The target was a carboxymuconolactone decarboxylase-like domain-containing protein from Actinomycetes. Its binding site lay across a helical surface and a loop near the C terminus, and the binder was a nanobody of 125 residues. All structures and binding effects described here came from computation, not experiment.

Target sequence: MTAMTQRMKFWGRMSAFARAQLRLTTAAKEGLGDPVLAELVVLRASQLNRCAFCIDMHVTNLREAGVGPRRIDLLPAWEESGDLYTARERAALALTEAVTVLTDGFVPDAVYARAAAHFDETELAHLIAVIVAINNWNRVNVTVRQPPGEEL

Starting nanobody: EVQLVESGGGVVQPGRSLRLSCAASGFIVAFSTLHWVRQAPGKGLEWIGNIMRVGTANYNPSLKSLVTISRDDSTNTLYLQMNSLRAEDTAIYYCARVPPYLSSVPGDIDGFDSWGKGTLVTVSS

Folding the sequences together gives this model.
């Protein structure tokens, strides 16, 4: 049996940080009002950051919520996938790309305006918060090599 | 280790309300699908409902108007609110967890990897 090379049990060691991160995550999602949209956004960010733990978790969440396999499987190519995603979902995914891979073009005005056309100011603030929150989860889990499927 | 501990049971009069708690340790409730199940005296297990990882709750249709499931991520606790209690609601109430990374099906009680010890609710005048 090959041992996993996890570097640190970060979330247990940093329990106060973990609780704060969880509060951030909950606060971000609360005002968005669309759990499937939130899961698509966090899955896409997790794919961009190549976080195996987060990808595994959010695919499971989407399956449990009844999301069809094509919408999950084709998410990395959402731009090429036509109306498999709604205009609102596509606007959120475009913002997710820009905020996650920040220094590869920053957040262009057109991307922000597209999001603003589909999300009112309060919703858009929550969407931005959801993207930022998942990026924190991704960064810790990748840094410490959190194995997919294992308890945090 | 994963643990679930139910509390809040007791003797209540018909028509009253009661809130049960399920304190979790060893895992994060916000990342888990959690279920409430009950067993009346001499009966089999009856699924009450769940709260999915995404936060959506599902309920047994026969109980839907009488119960509400919620969770408090800051205290790592699952709740069952029961209203308009009847004698037939007398049961041992359990909370249970679906294993990480398995999808939960509403009404399916065979997929749990952890159960609490239960808390007894007796509805009696």
């Amino acid at each position: 049996m090959t041992a996993m090379t996890q570097r640190m049990k970060f979330w247990g060691r940093m329990s106060a940080f973990a609780r704060a991160q969880l509060r951030l995550t909950t606060a971000a999602k609360e005002g968005l009002g669309d759990p499937v949209l939130a899961e698509l956004v966090v899955l896409r960010a997790s794919q961009l950051n190549r976080c195996a733990f987060c990808i595994d978790m959010h695919v499971t969440n989407l399956r449990e919520a009844g999301v069809g396999p094509r919408r999950i499987d084709l998410l990395p190519a959402w731009e090429e996938s036509g109306d498999l995603y709604t205009a609102r979902e596509r606007a959120a995914l475009a913002l997710t790309e820009a905020v996650t891979v920040l220094t590869d073009g920053f957040v262009p005005d057109a991307v922000y305006a597209r999001a603003a056309a589909h999300f009112d100011e309060t919703e858009l603030a929550h969407l931005i918060a959801v993207i930022v929150a998942i990026n924190n989860w991704n960064r810790v889990n990748v840094t410490v090599r959190q194995p997919p499927g294992e308890e945090l | 280790e994963v643990q679930l501990v139910e509390s809040g049971g007791g003797v209540v009069q018909p028509g009253r309300s009661l809130r049960l708690s399920c304190a979790a340790s060893g895992f994060i409730v916000a990342f888990s699908t959690l279920h409430w199940v009950r067993q009346a005296p001499g009966k089999g297990l009856e699924w009450i409902g769940n709260i999915m990882r995404v936060g959506t709750a599902n309920y047994n249709p026969s109980l839907k108007s009488l119960v509400t499931i919620s969770r408090d991520d800051s205290t790592n606790t699952l709740y069952l609110q029961m209203n308009s209690l009847r004698a037939e609601d007398t049961a041992i109430y359990y909370c249970a967890r679906v294993p990480p990374y398995l999808s939960s099906v509403p009404g399916d009680i065979d997929g749990f990897d952890s159960w609490g010890k239960g808390t007894l609710v007796t509805v009696s005048s």

Residues are numbered sequentially along each chain, not by an antibody scheme. In the starting model, the nanobody's CDR1 set Ile28 against target Leu22, and Phe31 among target Leu22, Met57, Trp137 and Leu152. Target Glu64 was surrounded by binder Thr33, Met52, Arg53, Ser103 and Ser104. Elsewhere, binder Arg97 formed a salt bridge with target Glu151, and framework Asp73 hydrogen-bonded to target Thr26. Each candidate was made from the best design so far and compared with it.

The first candidate combined Phe31 to Tyr in CDR1 with Val54 to Leu in CDR2, and the pair was a large setback for predicted binding. Phe31 had occupied a hydrophobic patch, while Val54 had rested on target Pro35, Glu39 and Asn61. The variant could not be placed reliably on the target, so its new contacts were unknown. Either the added hydroxyl or the longer aliphatic chain could have been responsible.

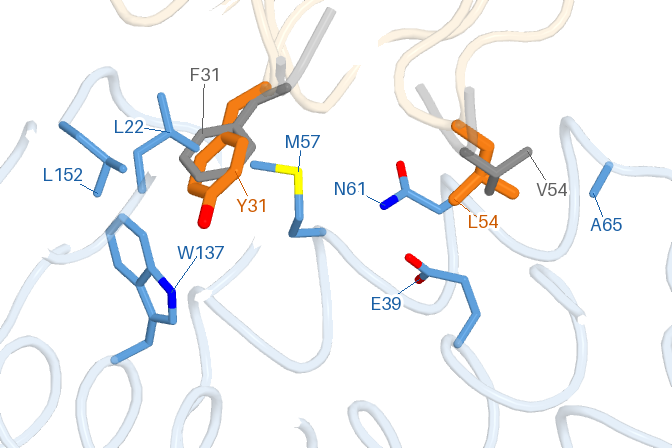
Phe31 to Tyr and Val54 to Leu near target Leu22, Glu39, Asn61 and Trp137, with old side chains in gray, new ones in orange and target residues in blue. These views use one predicted model apiece and draw its polar contacts as dashes; only those that persist from model to model count as bonds in the text.

For Thr33 to Val in CDR1 with Ser103 to Pro in CDR3, the computed outcome against the starting design was a heavy loss. Both original residues had touched target Glu64, and Thr33 had hydrogen-bonded to it. No dependable complex emerged. Valine has threonine's shape without its hydroxyl, and proline restricts the backbone, so either might have disturbed the hold on that glutamate.

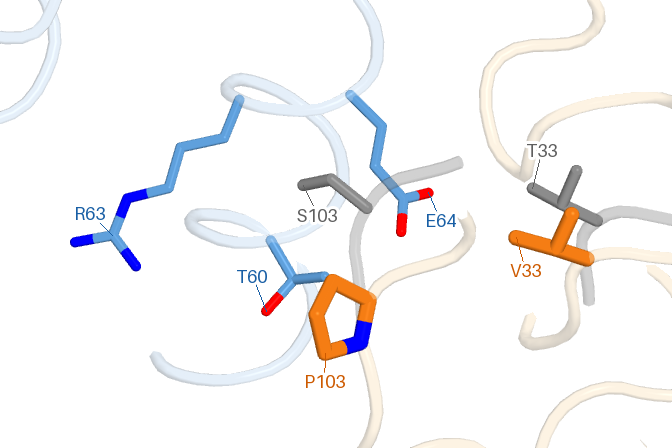
Thr33 to Val and Ser103 to Pro beside target Thr60, Arg63 and Glu64.

The candidate carrying Thr33 to Arg and, in CDR3, Tyr101 to Met was predicted to engage the target far less strongly than the start. Tyr101 had only grazed target Thr60 and Gly149, whereas Thr33 had sat directly against Glu64. Arginine complements a glutamate in charge but may have been too long for this position. With two mutations and no trustworthy structure, that remained an inference.

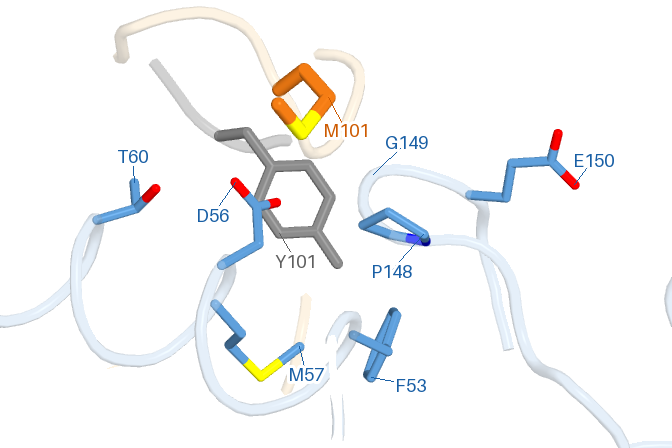
Tyr101 to Met, shown with target Asp56, Thr60, Pro148 and Gly149.

With Ser103 to Val alone, modelled engagement of the target intensified. Serine had leaned on target Glu64, and valine kept that contact while also reaching Arg63. Both of these charged residues have nonpolar carbons along their side chains, which probably gave the small branched valine a surface to cover. This became the best design so far, and Val103 was carried forward.

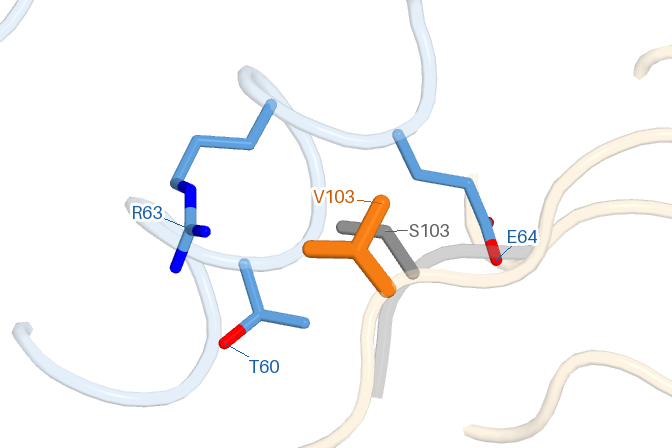
Ser103 to Val next to target Thr60, Arg63 and Glu64.

Given Leu102 to Asp and Val103 to Thr, both in CDR3, the nanobody was expected to bind much less avidly. Leu102 had brushed target Thr60, and Val103 had lain against Arg63 and Glu64. The variant's position on the target was uncertain. A new negative charge near target Glu64 may have been repelled, and threonine may have weakened the nonpolar packing, but the effects could not be separated.

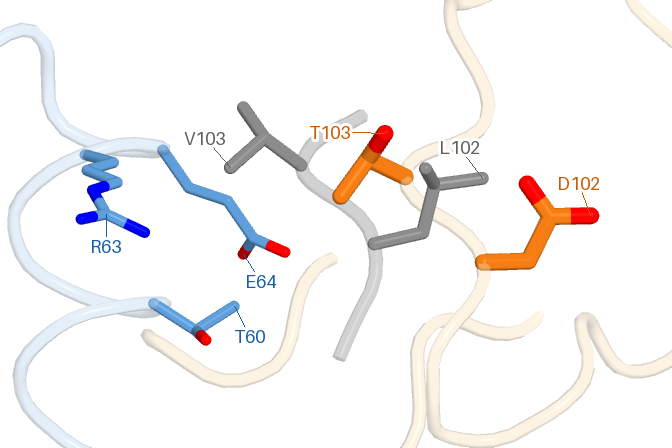
Leu102 to Asp and Val103 to Thr alongside target Thr60, Arg63 and Glu64.

Introduced by itself, Thr33 to Tyr was a severe setback for predicted binding. Threonine had hydrogen-bonded to target Glu64 at close range, and the tyrosine variant yielded no convincing bound arrangement. Tyrosine also has a hydroxyl, but holds it at the far end of a rigid ring. The result suggested that the size of the donor at position 33 mattered.

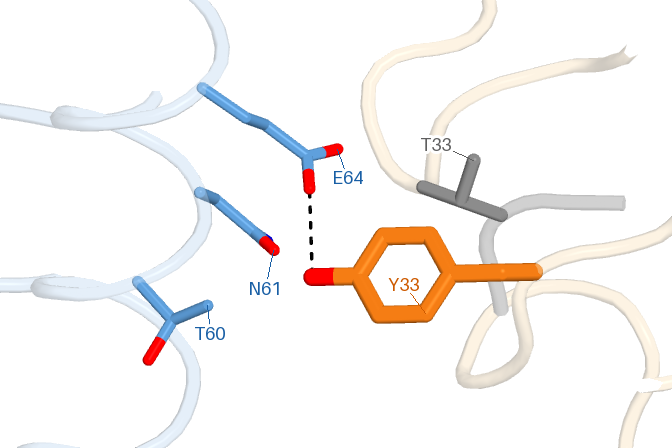
Thr33 to Tyr with target Thr60, Asn61 and Glu64.

The computed outcome for Met52 to Asn in CDR2, relative to the best design so far, was a loss. Methionine had packed against target Glu64, while asparagine only skimmed Glu64 and Ala65. Binder Arg53 gained packing on Glu64, evidently without making up the difference. The shorter, polar side chain probably covered this part of the helix less well, and Met52 stayed.

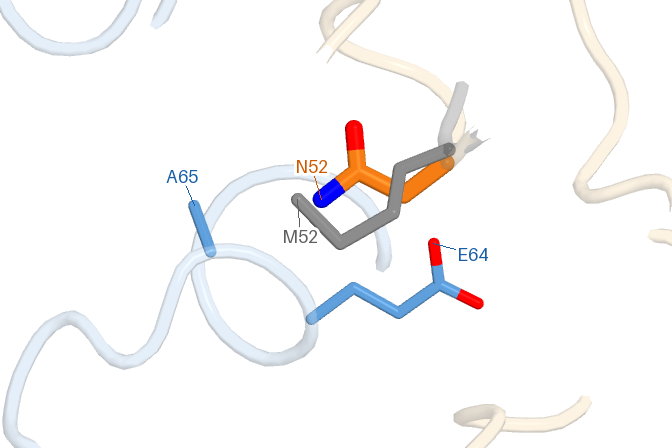
Met52 to Asn beside target Glu64 and Ala65.

The Phe31 to Thr candidate was predicted to engage the target far more weakly than the best design so far. The phenyl ring had spanned target Leu22, Met57, Trp137 and Leu152, and without it no reliable complex was obtained. A small, partly polar side chain presumably could not fill that hydrophobic patch. Here the loss could be assigned to position 31 alone.

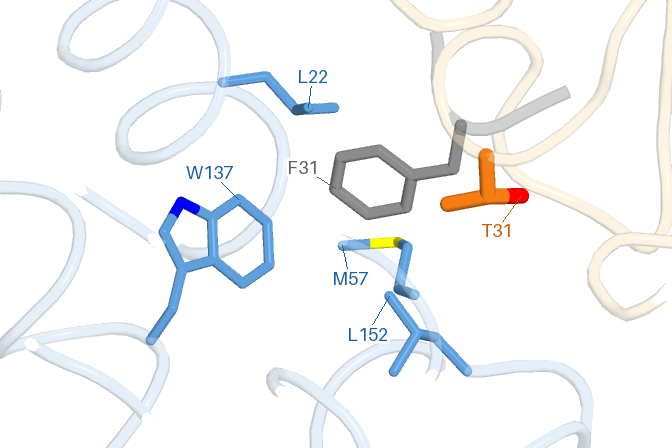
Phe31 to Thr among target Leu22, Met57, Trp137 and Leu152.

When Val54 to Leu was paired with Tyr101 to Gln, modelled engagement strengthened. Leu54 met the same target residues as valine had: Pro35, Glu39 and Asn61. Gln101 settled against target Gly149, where tyrosine had made only glancing contact with Asp56, Thr60 and Gly149, and binder Arg53 added packing on target Glu64. Neither mutation could take sole credit, and both were kept. Leucine's acceptance here pointed to Tyr31 as the likelier problem in the first candidate.

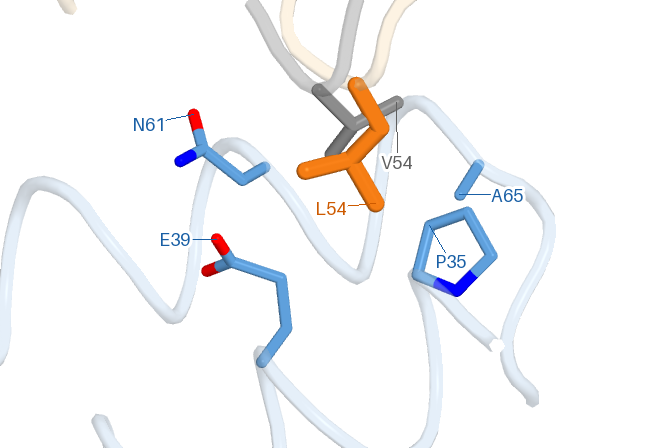
Val54 to Leu near target Pro35, Glu39, Asn61 and Ala65.

With Phe31 to Tyr and, in CDR2, Arg53 to His, the binder was expected to hold the target far less avidly. Arg53 had packed against target Asn61 and Glu64, making both a salt bridge and a backbone hydrogen bond with the latter. Histidine is shorter and mostly uncharged, so it was unlikely to preserve the salt bridge. The variant had no well-defined placement, and the hydroxyl at position 31 may have contributed too.

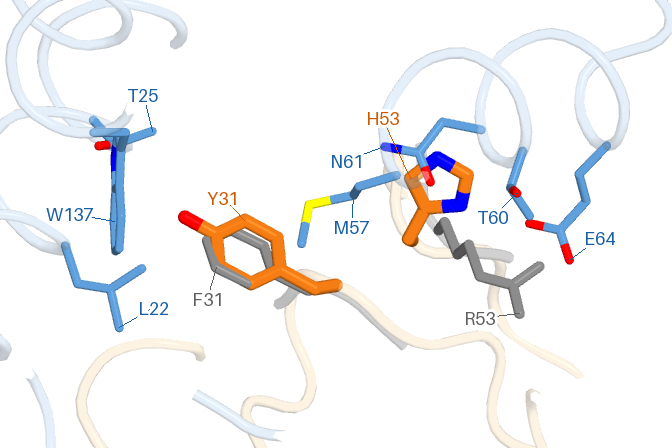
Phe31 to Tyr and Arg53 to His, laid onto the earlier design's pose, with target Leu22, Asn61, Glu64 and Trp137.

Together in CDR1, Phe27 to Leu and Phe31 to Leu set predicted binding back sharply. Position 27 made only faint contact with target Glu151 before and after. Leu31, however, lost target Trp137 and scarcely reached Leu22, Met57 and Leu152, while binder Leu54 lost its packing on target Pro35. Although the mutations were not tested separately, the contacts suggested that position 31 needed the breadth of a ring as well as hydrophobicity.

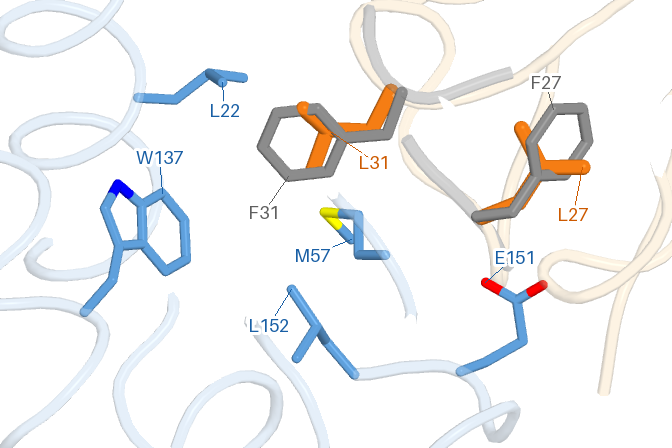
Phe27 to Leu and Phe31 to Leu with target Leu22, Met57, Trp137, Glu151 and Leu152.

For Phe31 to Pro, the computed result against the best design so far was a large loss. The model gave no credible bound structure in place of the one in which phenylalanine met the hydrophobic patch. Proline's ring folds back onto its own backbone, so it probably fell short of the patch, and it may also have reshaped CDR1.

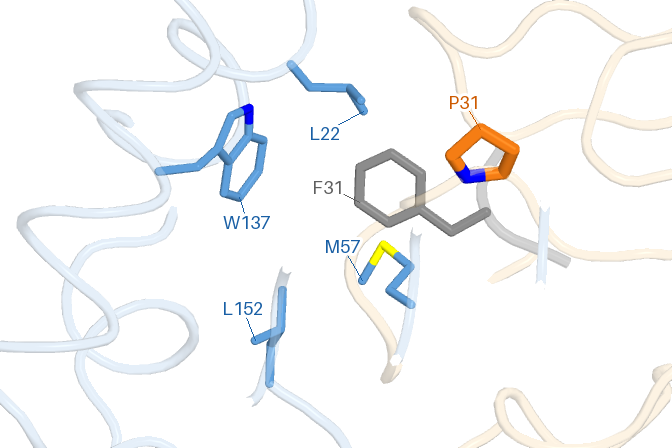
Phe31 to Pro, shown with target Leu22, Met57, Trp137 and Leu152.

The candidate with Phe31 to Tyr and Leu54 to Ile engaged the target much less strongly in the prediction. Tyr31 kept target Met57, Trp137 and Leu152 and hydrogen-bonded to Trp137, but lost Leu22. Ile54 retained leucine's partners and added target Ala65, which binder Met52 also reached, while Arg53 lost its packing on target Glu64. These mixed changes did not readily explain so large a drop. Every candidate containing Tyr31 fared badly, however, which suggested that burying its hydroxyl cost more than a hydrogen bond returned.

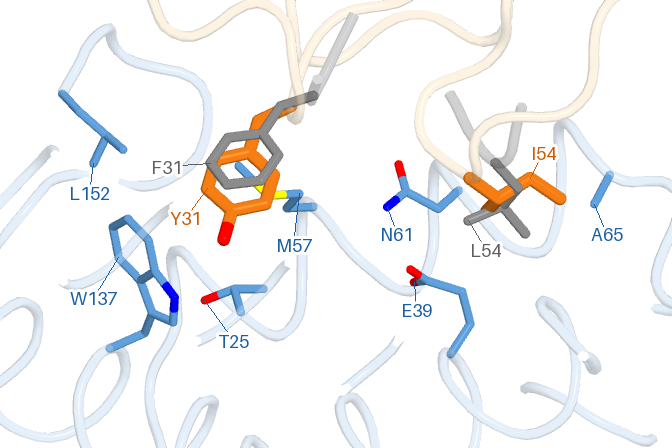
Phe31 to Tyr and Leu54 to Ile near target Glu39, Met57, Asn61, Ala65 and Trp137.

With Thr33 to Ser and Gln101 to Asn, modelled engagement grew stronger. Serine preserved the hydrogen bond to target Glu64. Asn101 traded glutamine's contact with target Gly149 for packing and a hydrogen bond with Asp56, while binder Leu54 no longer packed against target Pro35. An amide donating to a carboxylate was a plausible source of the gain, though the smaller Ser33 may have helped. Both mutations were carried forward.

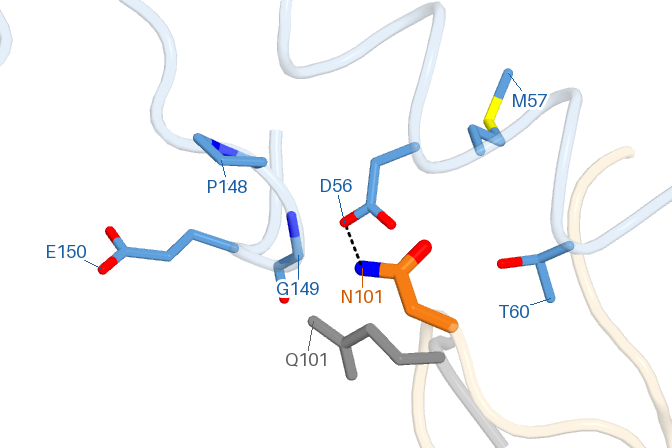
Gln101 to Asn beside target Asp56, Thr60, Pro148 and Gly149.

Carrying Ser33 to Arg and, in CDR3, Pro100 to Tyr, the nanobody was expected to bind far less avidly. Ser33 had hydrogen-bonded to target Glu64, and Pro100 had lightly touched Gly149 and Glu151. The variant could not be positioned with any certainty. Arginine may again have crowded position 33, and removing the proline may have loosened CDR3, so the cause was unresolved.

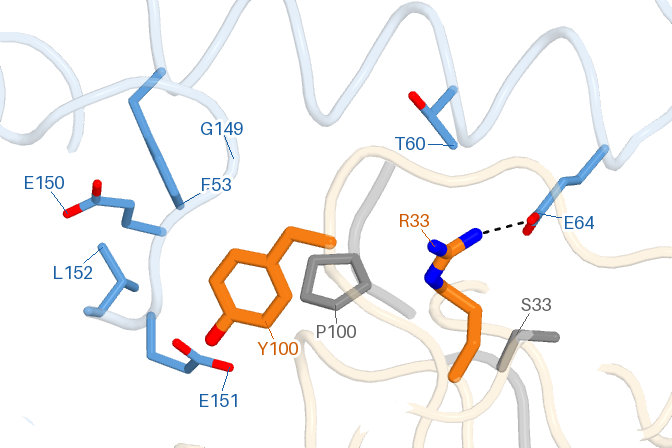
Ser33 to Arg and Pro100 to Tyr with target Thr60, Glu64, Gly149 and Glu151.

The best design overall differed from the start by Thr33 to Ser, Val54 to Leu, Tyr101 to Asn and Ser103 to Val. It ranked far above the starting nanobody in predicted binding, and its interface was modelled with confidence.

Final nanobody: EVQLVESGGGVVQPGRSLRLSCAASGFIVAFSSLHWVRQAPGKGLEWIGNIMRLGTANYNPSLKSLVTISRDDSTNTLYLQMNSLRAEDTAIYYCARVPPNLVSVPGDIDGFDSWGKGTLVTVSS

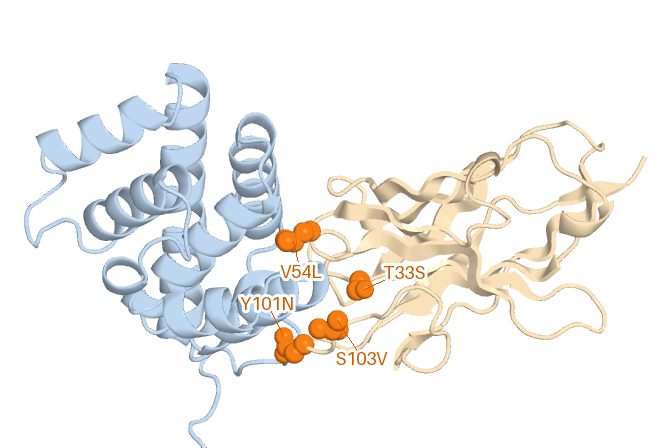
The whole final complex, with the target in pale blue, the binder in pale orange and the side chains that differ from the start as orange spheres.

The predictions favored a binder that covered the target's hydrophobic patch and enclosed its Glu64. At the patch, they preferred phenylalanine at binder position 31, against target Leu22 and Trp137, with Ile28 alongside. Around target Glu64, they favored a small hydroxyl side chain at 33, methionine's reach at 52, arginine's salt bridge at 53, a compact nonpolar residue at 103 and a backbone hydrogen bond involving Ser104. The best design also had leucine at 54 against target Glu39 and Asn61, a short amide at 101 bonded to target Asp56, and Arg97 paired with target Glu151.

The clearest things to avoid were a small residue at binder position 31, a bulky one at 33 and a short polar one at 52. Tyrosine or leucine at 31, valine at 33, histidine at 53 and aspartate at 102 also accompanied large predicted losses, though only in candidates that carried a second mutation.